User: The target is a DUF1795 domain-containing protein from Burkholderiales, possibly just one domain of it, and the binder is an antibody Fv.

Target: MELHVCEVNGTLFAVSAADMKDPAKVDAALHDLRDSALGKLRGEPVADTNAPAWPGMTPQPGAGRWTWTGPWPDGQRKQVLLRLAARGTWVVQAMVLGPEGENTASAWAPFEEALRFQP

Starting design: VH: EVQLLESGGGLVRPGGSLRLSCAASEFTFGFYDMVWVRQAPGKGLEWVSAIDYLGVETYYADSVKSRFTISRDNSKNTLYLQMNSLRAEDTAVYYCARLLFNYDFSIALWGRGTLVTVSS VL: QSVLTQPPSVSAAPGQKVAVSCSGSSSNIGGYDVSWYQQLPGTAPKLLIYDNNKRASGIPDRFSGSKSGTSATLGITGLQTGDEADYYCGTWDVSLIIGVFGGGTRLTVL

In silico complex, binder last:
Amino acid sequence: MELHVCEVNGTLFAVSAADMKDPAKVDAALHDLRDSALGKLRGEPVADTNAPAWPGMTPQPGAGRWTWTGPWPDGQRKQVLLRLAARGTWVVQAMVLGPEGENTASAWAPFEEALRFQP
Amino acid sequence: EVQLLESGGGLVRPGGSLRLSCAASEFTFGFYDMVWVRQAPGKGLEWVSAIDYLGVETYYADSVKSRFTISRDNSKNTLYLQMNSLRAEDTAVYYCARLLFNYDFSIALWGRGTLVTVSS
Amino acid sequence: QSVLTQPPSVSAAPGQKVAVSCSGSSSNIGGYDVSWYQQLPGTAPKLLIYDNNKRASGIPDRFSGSKSGTSATLGITGLQTGDEADYYCGTWDVSLIIGVFGGGTRLTVL
């Protein structure tokens, strides 16, 4: 399990990866992670059906990109941008979490692009 | 079989410290928010602390705030509770628990608990 | 005491039905989904109901939940002696910024 987390001006950036070891477990793990990360956030997550594929990632039914905006456990309104993907037997998550608004939303594209340039 | 196993409980004097550990298995630990819940002998359940799956957001009951620290090591599939400045009222069985959904408040999976006794 | 109020005990005969109430406020039950837990004597709690009215995996349909305003109710029909346990409601409290439980209700099956 690899996890990298950075916080800048109240916005959280997170990347995690876990090796399922078994290709048969990958899609189930993607569904589990999506459900655990998004399933009970107040309000419904909005799937981004036009999200481009991450280069080098394995297509999986459980992969995708979602956004969510709503009240956080402390009562503040926050925005989550989440991407799930697979590469071989690895499940990868990228997430931006921050205050609701343009600053959090605009942080996603540079963050996602930077991940594409890393091995 | 056992998916959450607590350890580190025992007898301690008031003012002392203990560190509880919880070993997770048979699920992907790094995907789930985790909670410590306690139960004093003959009493009800009390949320003690929670930590999100990223290890960033932490929550504490007012009764333990500043004395207890929740943490996790996702590479070791382990949840921790550092308990300092212990008081008699901290005497309880401490349960490691996993939420059903992250940032939700339903507790799906419970450990067996470990007993902490704070007594002079 | 407990942030959420439950009756200390309820009782009924085998085959009958019982309801366990849970009363809170706008900072908890009024704004957040309720879950219910069963604790058999000498064991850890077990999730029965989540999202106010959804049964956890493996929970028979004679267990049901509901929520109205700042109150929630656990219903148990077809009571069995194995249902004798302590029952807790739980939810989040936005003012305390932590989860909260009721004080527990002991069910006795006579």

How does the design sit?

Expert: All structures and binding effects here come from computation, not measurement, and numbering runs sequentially along each chain. Heavy Phe31 and Asn102 meet a target helix around Ser36, while heavy Tyr53 and Leu54 reach the target's strands at Gln93, Ala14 and Met95. Both chains touch the target's loops at Lys40 and Pro73, and the light chain also reaches Arg42.

User: What happens with heavy Phe31 to Trp, Tyr103 to His and Phe105 to Leu?

Expert: Predicted affinity decreases. Trp31 adds contact with the target's Met20 and Asp32, but His103 gives up the target's Leu41 and Trp72, and Leu105 moves from Pro73 to Lys40. Heavy Asn102 also lets go of the target's Ser36. These losses may outweigh the larger ring's gains, so the starting design remains the reference.

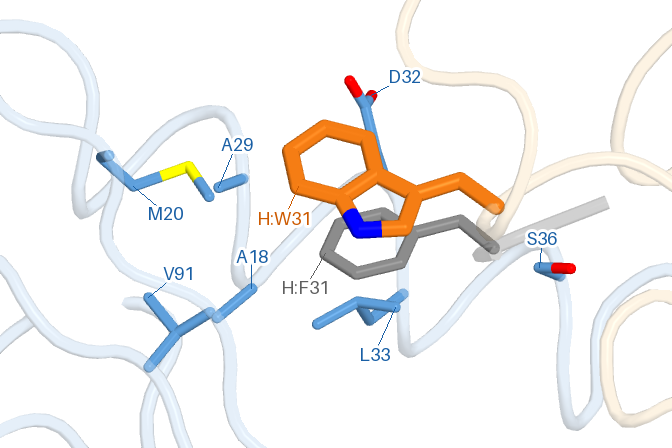
Heavy Phe31 to Trp, with the old side chain gray, the new one orange and target residues, including Met20, Asp32 and Leu33, blue. Here and below, any dashes link polar atoms that lie close in one sampled model; the discussion ignores those that don't recur across predictions.

User: And heavy Tyr32 to Ile with Leu54 to Glu?

Expert: The calculation disfavors this mutant. Ile32 only grazes the target's Ser36, where tyrosine packed. Glu54 shifts from the target's Ala14 and Met95 to Val5 and Leu12, a nonpolar patch that probably suits a charge poorly.

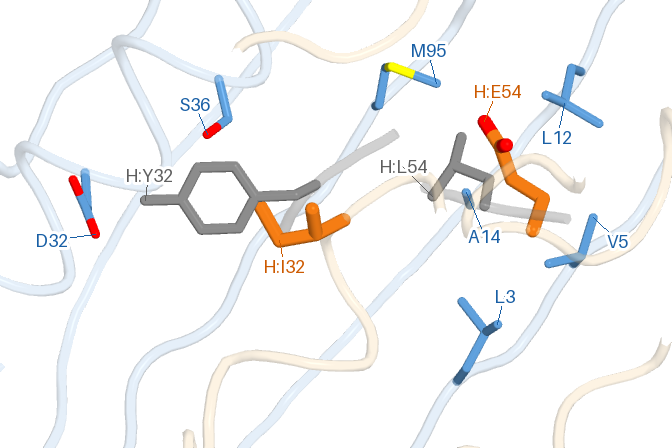
Heavy Leu54 to Glu and Tyr32 to Ile, with target Val5, Leu12, Ala14, Ser36 and Met95.

User: What about heavy Tyr53 to Gly and light Asp51 to Pro?

Expert: Predicted affinity falls sharply, and no reliable binding arrangement emerges. Tyr53 packed against and hydrogen-bonded to the target's Gln93, while Asp51 formed a salt bridge with Lys40. Neither replacement side chain can do those jobs, so either could be responsible.

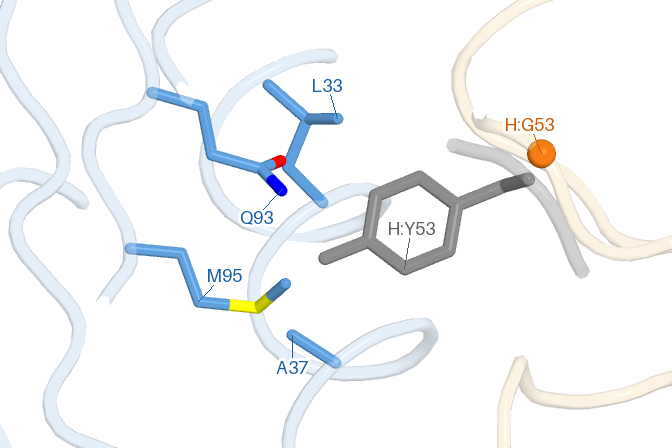
Heavy Tyr53 to Gly, with target Leu33, Ala37, Gln93 and Met95.

User: How do heavy Tyr59 to Arg and Asn102 to His fare?

Expert: They are predicted to weaken binding. Arg59 abandons the target's Pro73 and hardly reaches Asp74. His102 keeps the backbone pairing with the target's Ser36 and adds Ala37, but lacks asparagine's side-chain hydrogen bond. Heavy Phe105 also leaves Pro73, so reduced packing there may contribute.

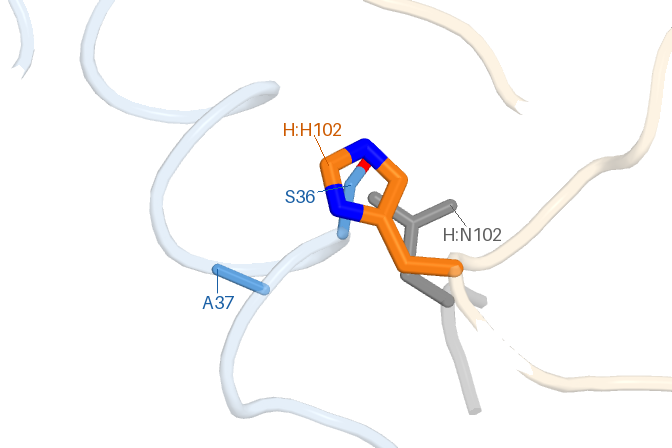
Heavy Asn102 to His, with target Ser36 and Ala37.

User: Suppose heavy Phe31 goes to Leu and Asn102 to Gln?

Expert: Predicted affinity is much lower, with the binder's placement uncertain. Both original residues held the target helix, Phe31 at Ala29, Leu33 and Ser36, and Asn102 at Ser36. Removing the ring while lengthening the amide may loosen that hold.

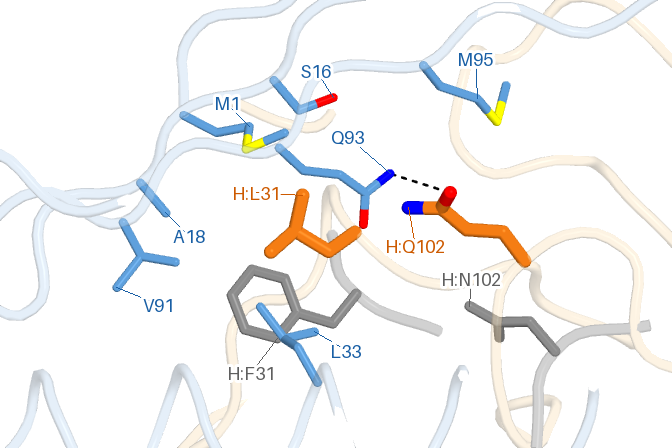
Heavy Phe31 to Leu and Asn102 to Gln, with target Met1, Leu33, Gln93 and Met95.

User: What of heavy Thr28 to Pro, Tyr53 to His and Phe101 to Tyr?

Expert: Predicted affinity is about unchanged, so the reference stays. Pro28 settles against the target's Met20, His53 retains the hydrogen bond to Gln93 with less packing, and Tyr101 trades Asp35 for Ser36 and Gly39. Heavy Asn102 loses some hold on the target's Ser36, so gains and losses may cancel.

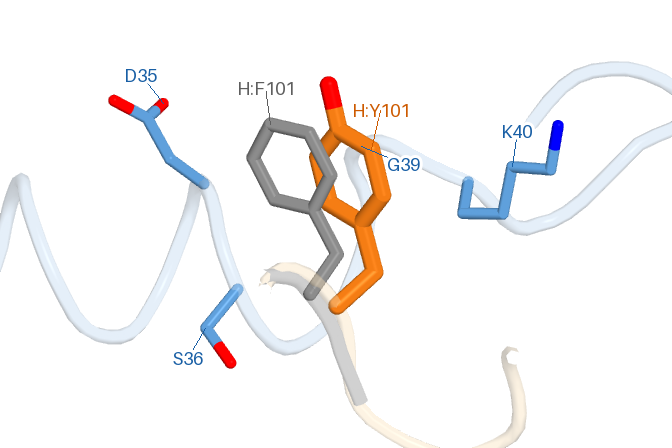
Heavy Phe101 to Tyr, with target Asp35, Ser36, Gly39 and Lys40.

User: And heavy Phe105 to Ile, with light Gly31 to Asn and Trp92 to Leu?

Expert: This mutant is predicted to diminish binding. None of the new residues keeps a lasting contact. Position 31 loses its backbone hydrogen bond to the target's Arg42, and the rings of Phe105 and Trp92 no longer cover Pro73. Aromatic faces pack well against proline, which may explain part of the decline.

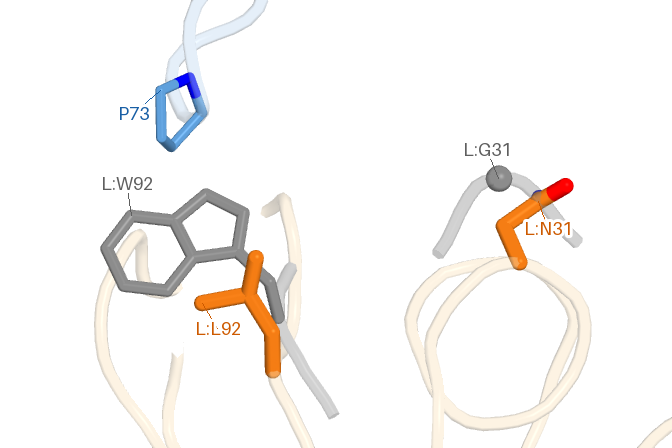
Light Trp92 to Leu and Gly31 to Asn, with target Pro73.

User: What does heavy Phe101 to Tyr do alongside light Ile97 to Thr?

Expert: The calculation shows no clear preference, and neither substitution is kept. Tyr101 adds the target's Gly39 to its contacts with Asp35 and Lys40, while the smaller Thr97 leaves Asp74. Both changes may be minor, or they may offset each other.

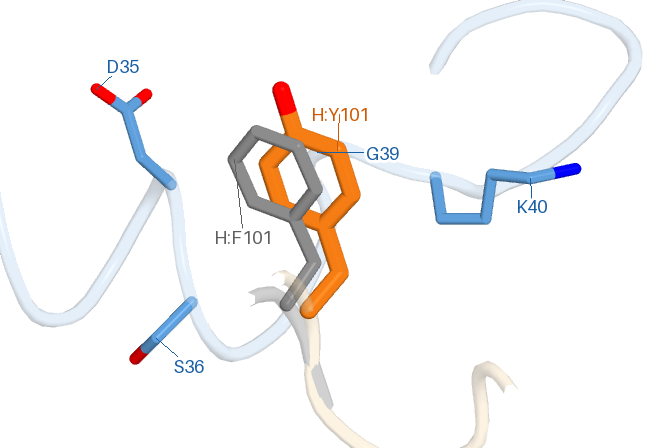
Heavy Phe101 to Tyr, with target Asp35, Ser36, Gly39 and Lys40.

User: How about heavy Tyr53 to Thr and Phe105 to Tyr?

Expert: This pair is strongly disfavored by the calculation, and no dependable complex forms. Threonine is probably too short to reproduce Tyr53's contacts with the target's Gln93. Tyr105 preserves the ring that lay against Pro73, making it the less likely cause.

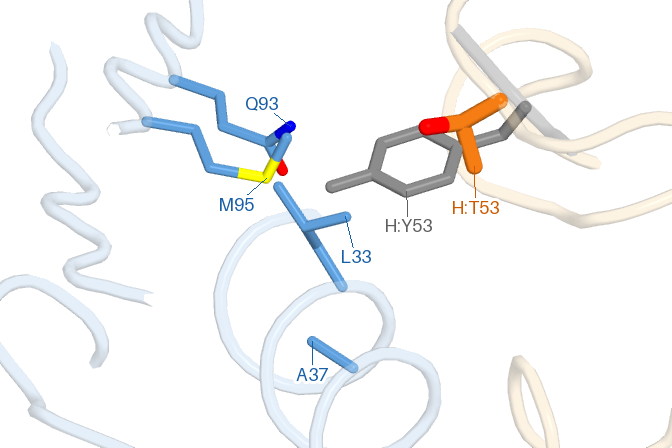
Heavy Tyr53 to Thr, with target Leu33, Ala37, Gln93 and Met95.

User: And heavy Asn102 to Lys with Phe105 to Tyr?

Expert: Predicted affinity increases greatly, making this the new reference. Lys102 gives up asparagine's hydrogen bonds to the target's Ser36 and only brushes Gly39 and Lys40, while Tyr105 moves from Pro73 to Lys40. Heavy Asp33 gains a salt bridge with Lys40, and heavy Phe31 reaches the target's Met20. The benefit may come from this broader resettling, since Lys102's own contacts do not explain it.

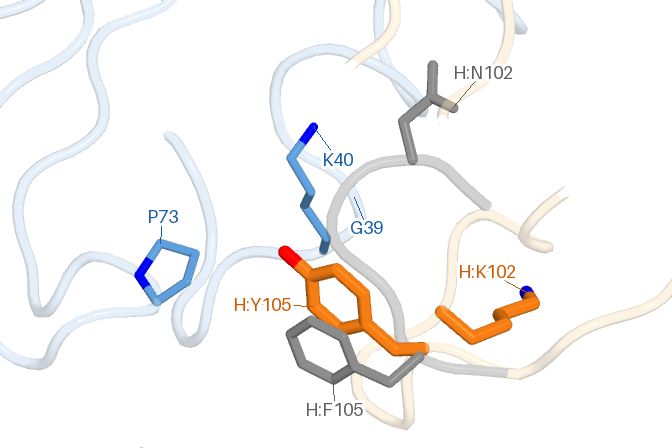
Heavy Asn102 to Lys and Phe105 to Tyr, with target Gly39, Lys40 and Pro73 and the old binder overlaid on the new pose.

User: From there, what about heavy Leu54 to Ile, Phe101 to Tyr and Lys102 back to Asn?

Expert: Predicted affinity drops steeply. Ile54 touches the target's Leu3 as leucine did, and Tyr101 exchanges Asp35 and Ser36 for Lys40. Asn102 recovers its hydrogen bonds to Ser36, but heavy Asp33 loses its salt bridge to Lys40. That suggests Lys102 supports the better arrangement, although its effect is not isolated.

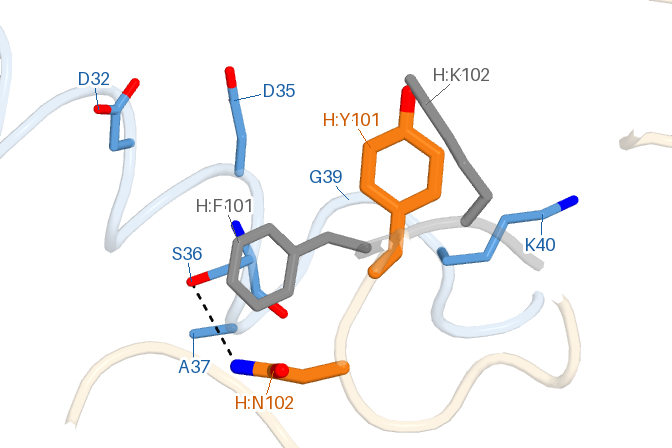
Heavy Phe101 to Tyr and Lys102 to Asn, with target Asp35, Ser36, Gly39 and Lys40.

User: What happens with heavy Thr28 to Ile and Gly30 to Ser, plus light Gly31 to Asp?

Expert: They are predicted to boost binding, and all carry forward. Ile28 still only skims the target's Met20, but Ser30 now rests against Met1. Asp31 keeps the backbone hydrogen bond to Arg42 and plausibly complements its positive charge. Heavy Lys102 also gains a salt bridge with the target's Asp35.

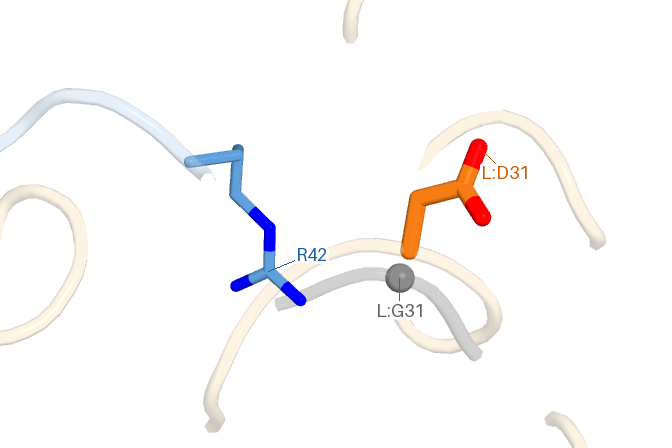
Light Gly31 to Asp, with target Arg42.

User: And heavy Phe31 to Asp with Tyr105 to Trp?

Expert: Predicted affinity is far lower. Trp105 touches the target's Lys40 and Pro73 as the reference's tyrosine does. Heavy Asp31, however, loses the ring's packing on the target's Met20, Ala29 and Leu33 and puts a negative charge beside Asp32, making it the likelier cause.

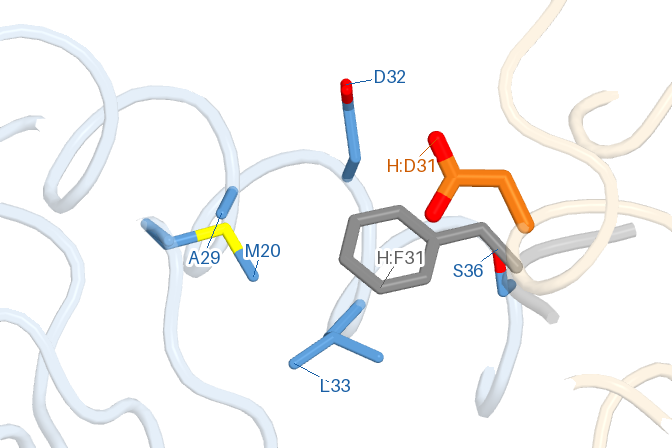
Heavy Phe31 to Asp, with target Met20, Ala29, Asp32, Leu33 and Ser36.

User: What about heavy Asp33 to Gln and Lys102 to Ile, with light Tyr32 to Thr?

Expert: The mutant is predicted to weaken binding severely, and its position on the target is unresolved. The neutral replacements cannot form the salt bridges that Asp33 made with the target's Lys40 and Lys102 made with Asp35. The ring against Arg42 also disappears, so the cause may be shared.

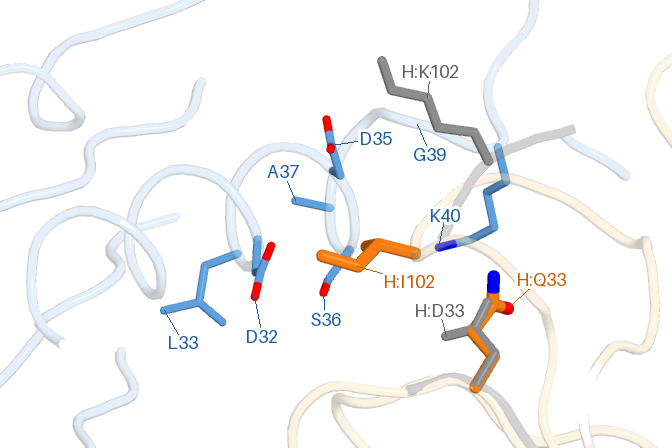
Heavy Lys102 to Ile and Asp33 to Gln, overlaid on the earlier design's pose, with target Asp35, Gly39 and Lys40.

User: How do heavy Tyr53 to Gln and light Asp31 to Glu compare?

Expert: The calculation strongly disfavors them. Glu31 keeps the backbone hydrogen bond to the target's Arg42. Gln53 still hydrogen-bonds to the target's Gln93 but loses the packing there and on Ser36 and Ala37, and heavy Lys102 parts from Asp35. Since His53 was tolerated in an earlier mutant, a ring may matter beyond the hydrogen bond.

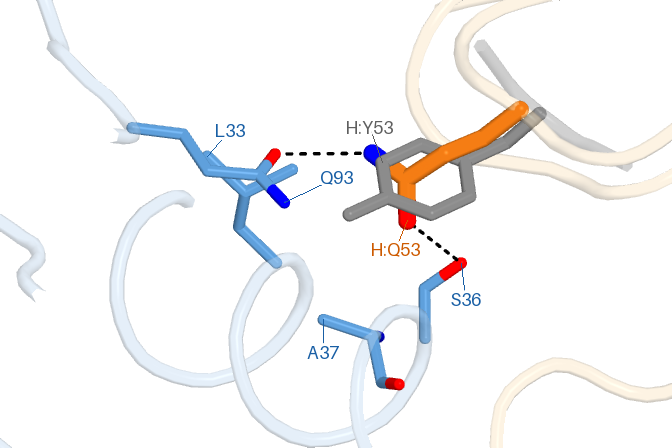
Heavy Tyr53 to Gln, with target Leu33, Ser36, Ala37 and Gln93.

User: And heavy Leu100 to Ile with Phe101 to Leu?

Expert: Predicted affinity is higher, and this becomes the reference. Position 100 previously had no stable contact, but now both residues hydrogen-bond through their backbones to the target's Lys40. Leu101 keeps the target's Asp32 and Ser36 while leaving Asp35, and heavy Tyr103 pairs its backbone with Gly39. The loop may fit more closely, offsetting the loss of heavy Lys102's salt bridge.

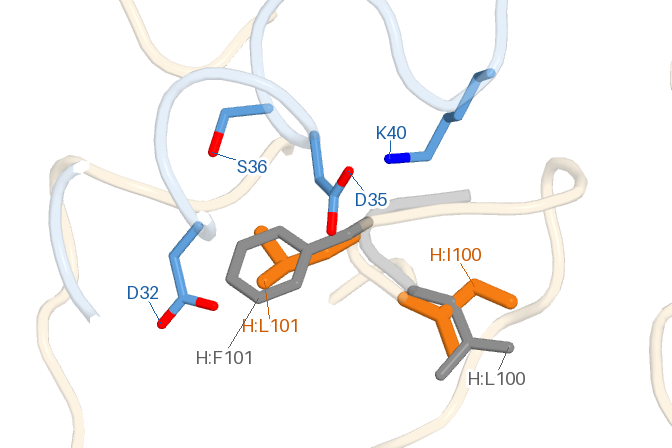
Heavy Phe101 to Leu and Leu100 to Ile, with target Asp32, Asp35, Ser36 and Lys40.

User: Which design is best overall?

Expert: That latest reference, whose predicted affinity is far above the start's. It carries heavy Ile28, Ser30, Ile100, Leu101, Lys102 and Tyr105, plus light Asp31.

Final design: VH: EVQLLESGGGLVRPGGSLRLSCAASEFIFSFYDMVWVRQAPGKGLEWVSAIDYLGVETYYADSVKSRFTISRDNSKNTLYLQMNSLRAEDTAVYYCARLILKYDYSIALWGRGTLVTVSS VL: QSVLTQPPSVSAAPGQKVAVSCSGSSSNIGDYDVSWYQQLPGTAPKLLIYDNNKRASGIPDRFSGSKSGTSATLGITGLQTGDEADYYCGTWDVSLIIGVFGGGTRLTVL

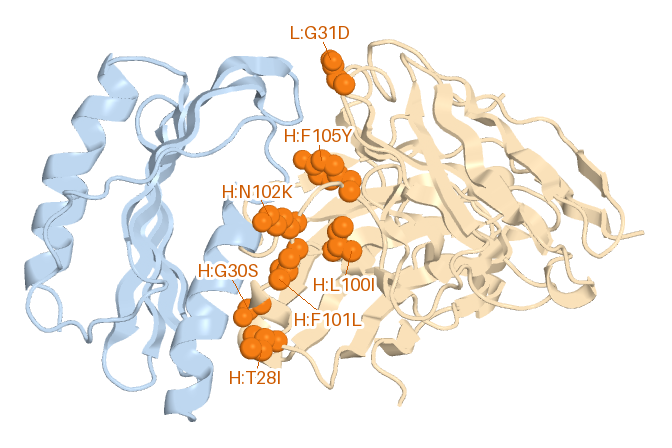
The final complex, with the target pale blue, the binder pale orange and side chains that differ from the start as orange spheres.

User: What does this target want from a binder?

Expert: Substitutions came in groups, so individual preferences are inferences. The predictions favor phenylalanine at heavy 31 against the target's Met20, Ala29 and Leu33, a hydrogen-bonding ring at heavy 53 by Gln93, and nonpolar residues at heavy 54 and 56 over the strands.

The target's Lys40 appears central, met by heavy Asp33's charge, Tyr105's ring and the backbones of Ile100 and Leu101. Lysine is favored at heavy 102, near the target's Asp35 and Gly39. On the light chain, Asp31 forms a salt bridge with the target's Arg42 in the final design, Tyr32 lies alongside, and Trp92 covers Pro73.

The predictions argue against acids at heavy 31 or 54, removing the ring at heavy 53, stripping aromatics from around the target's Pro73, and neutralizing heavy Asp33 and Lys102 together.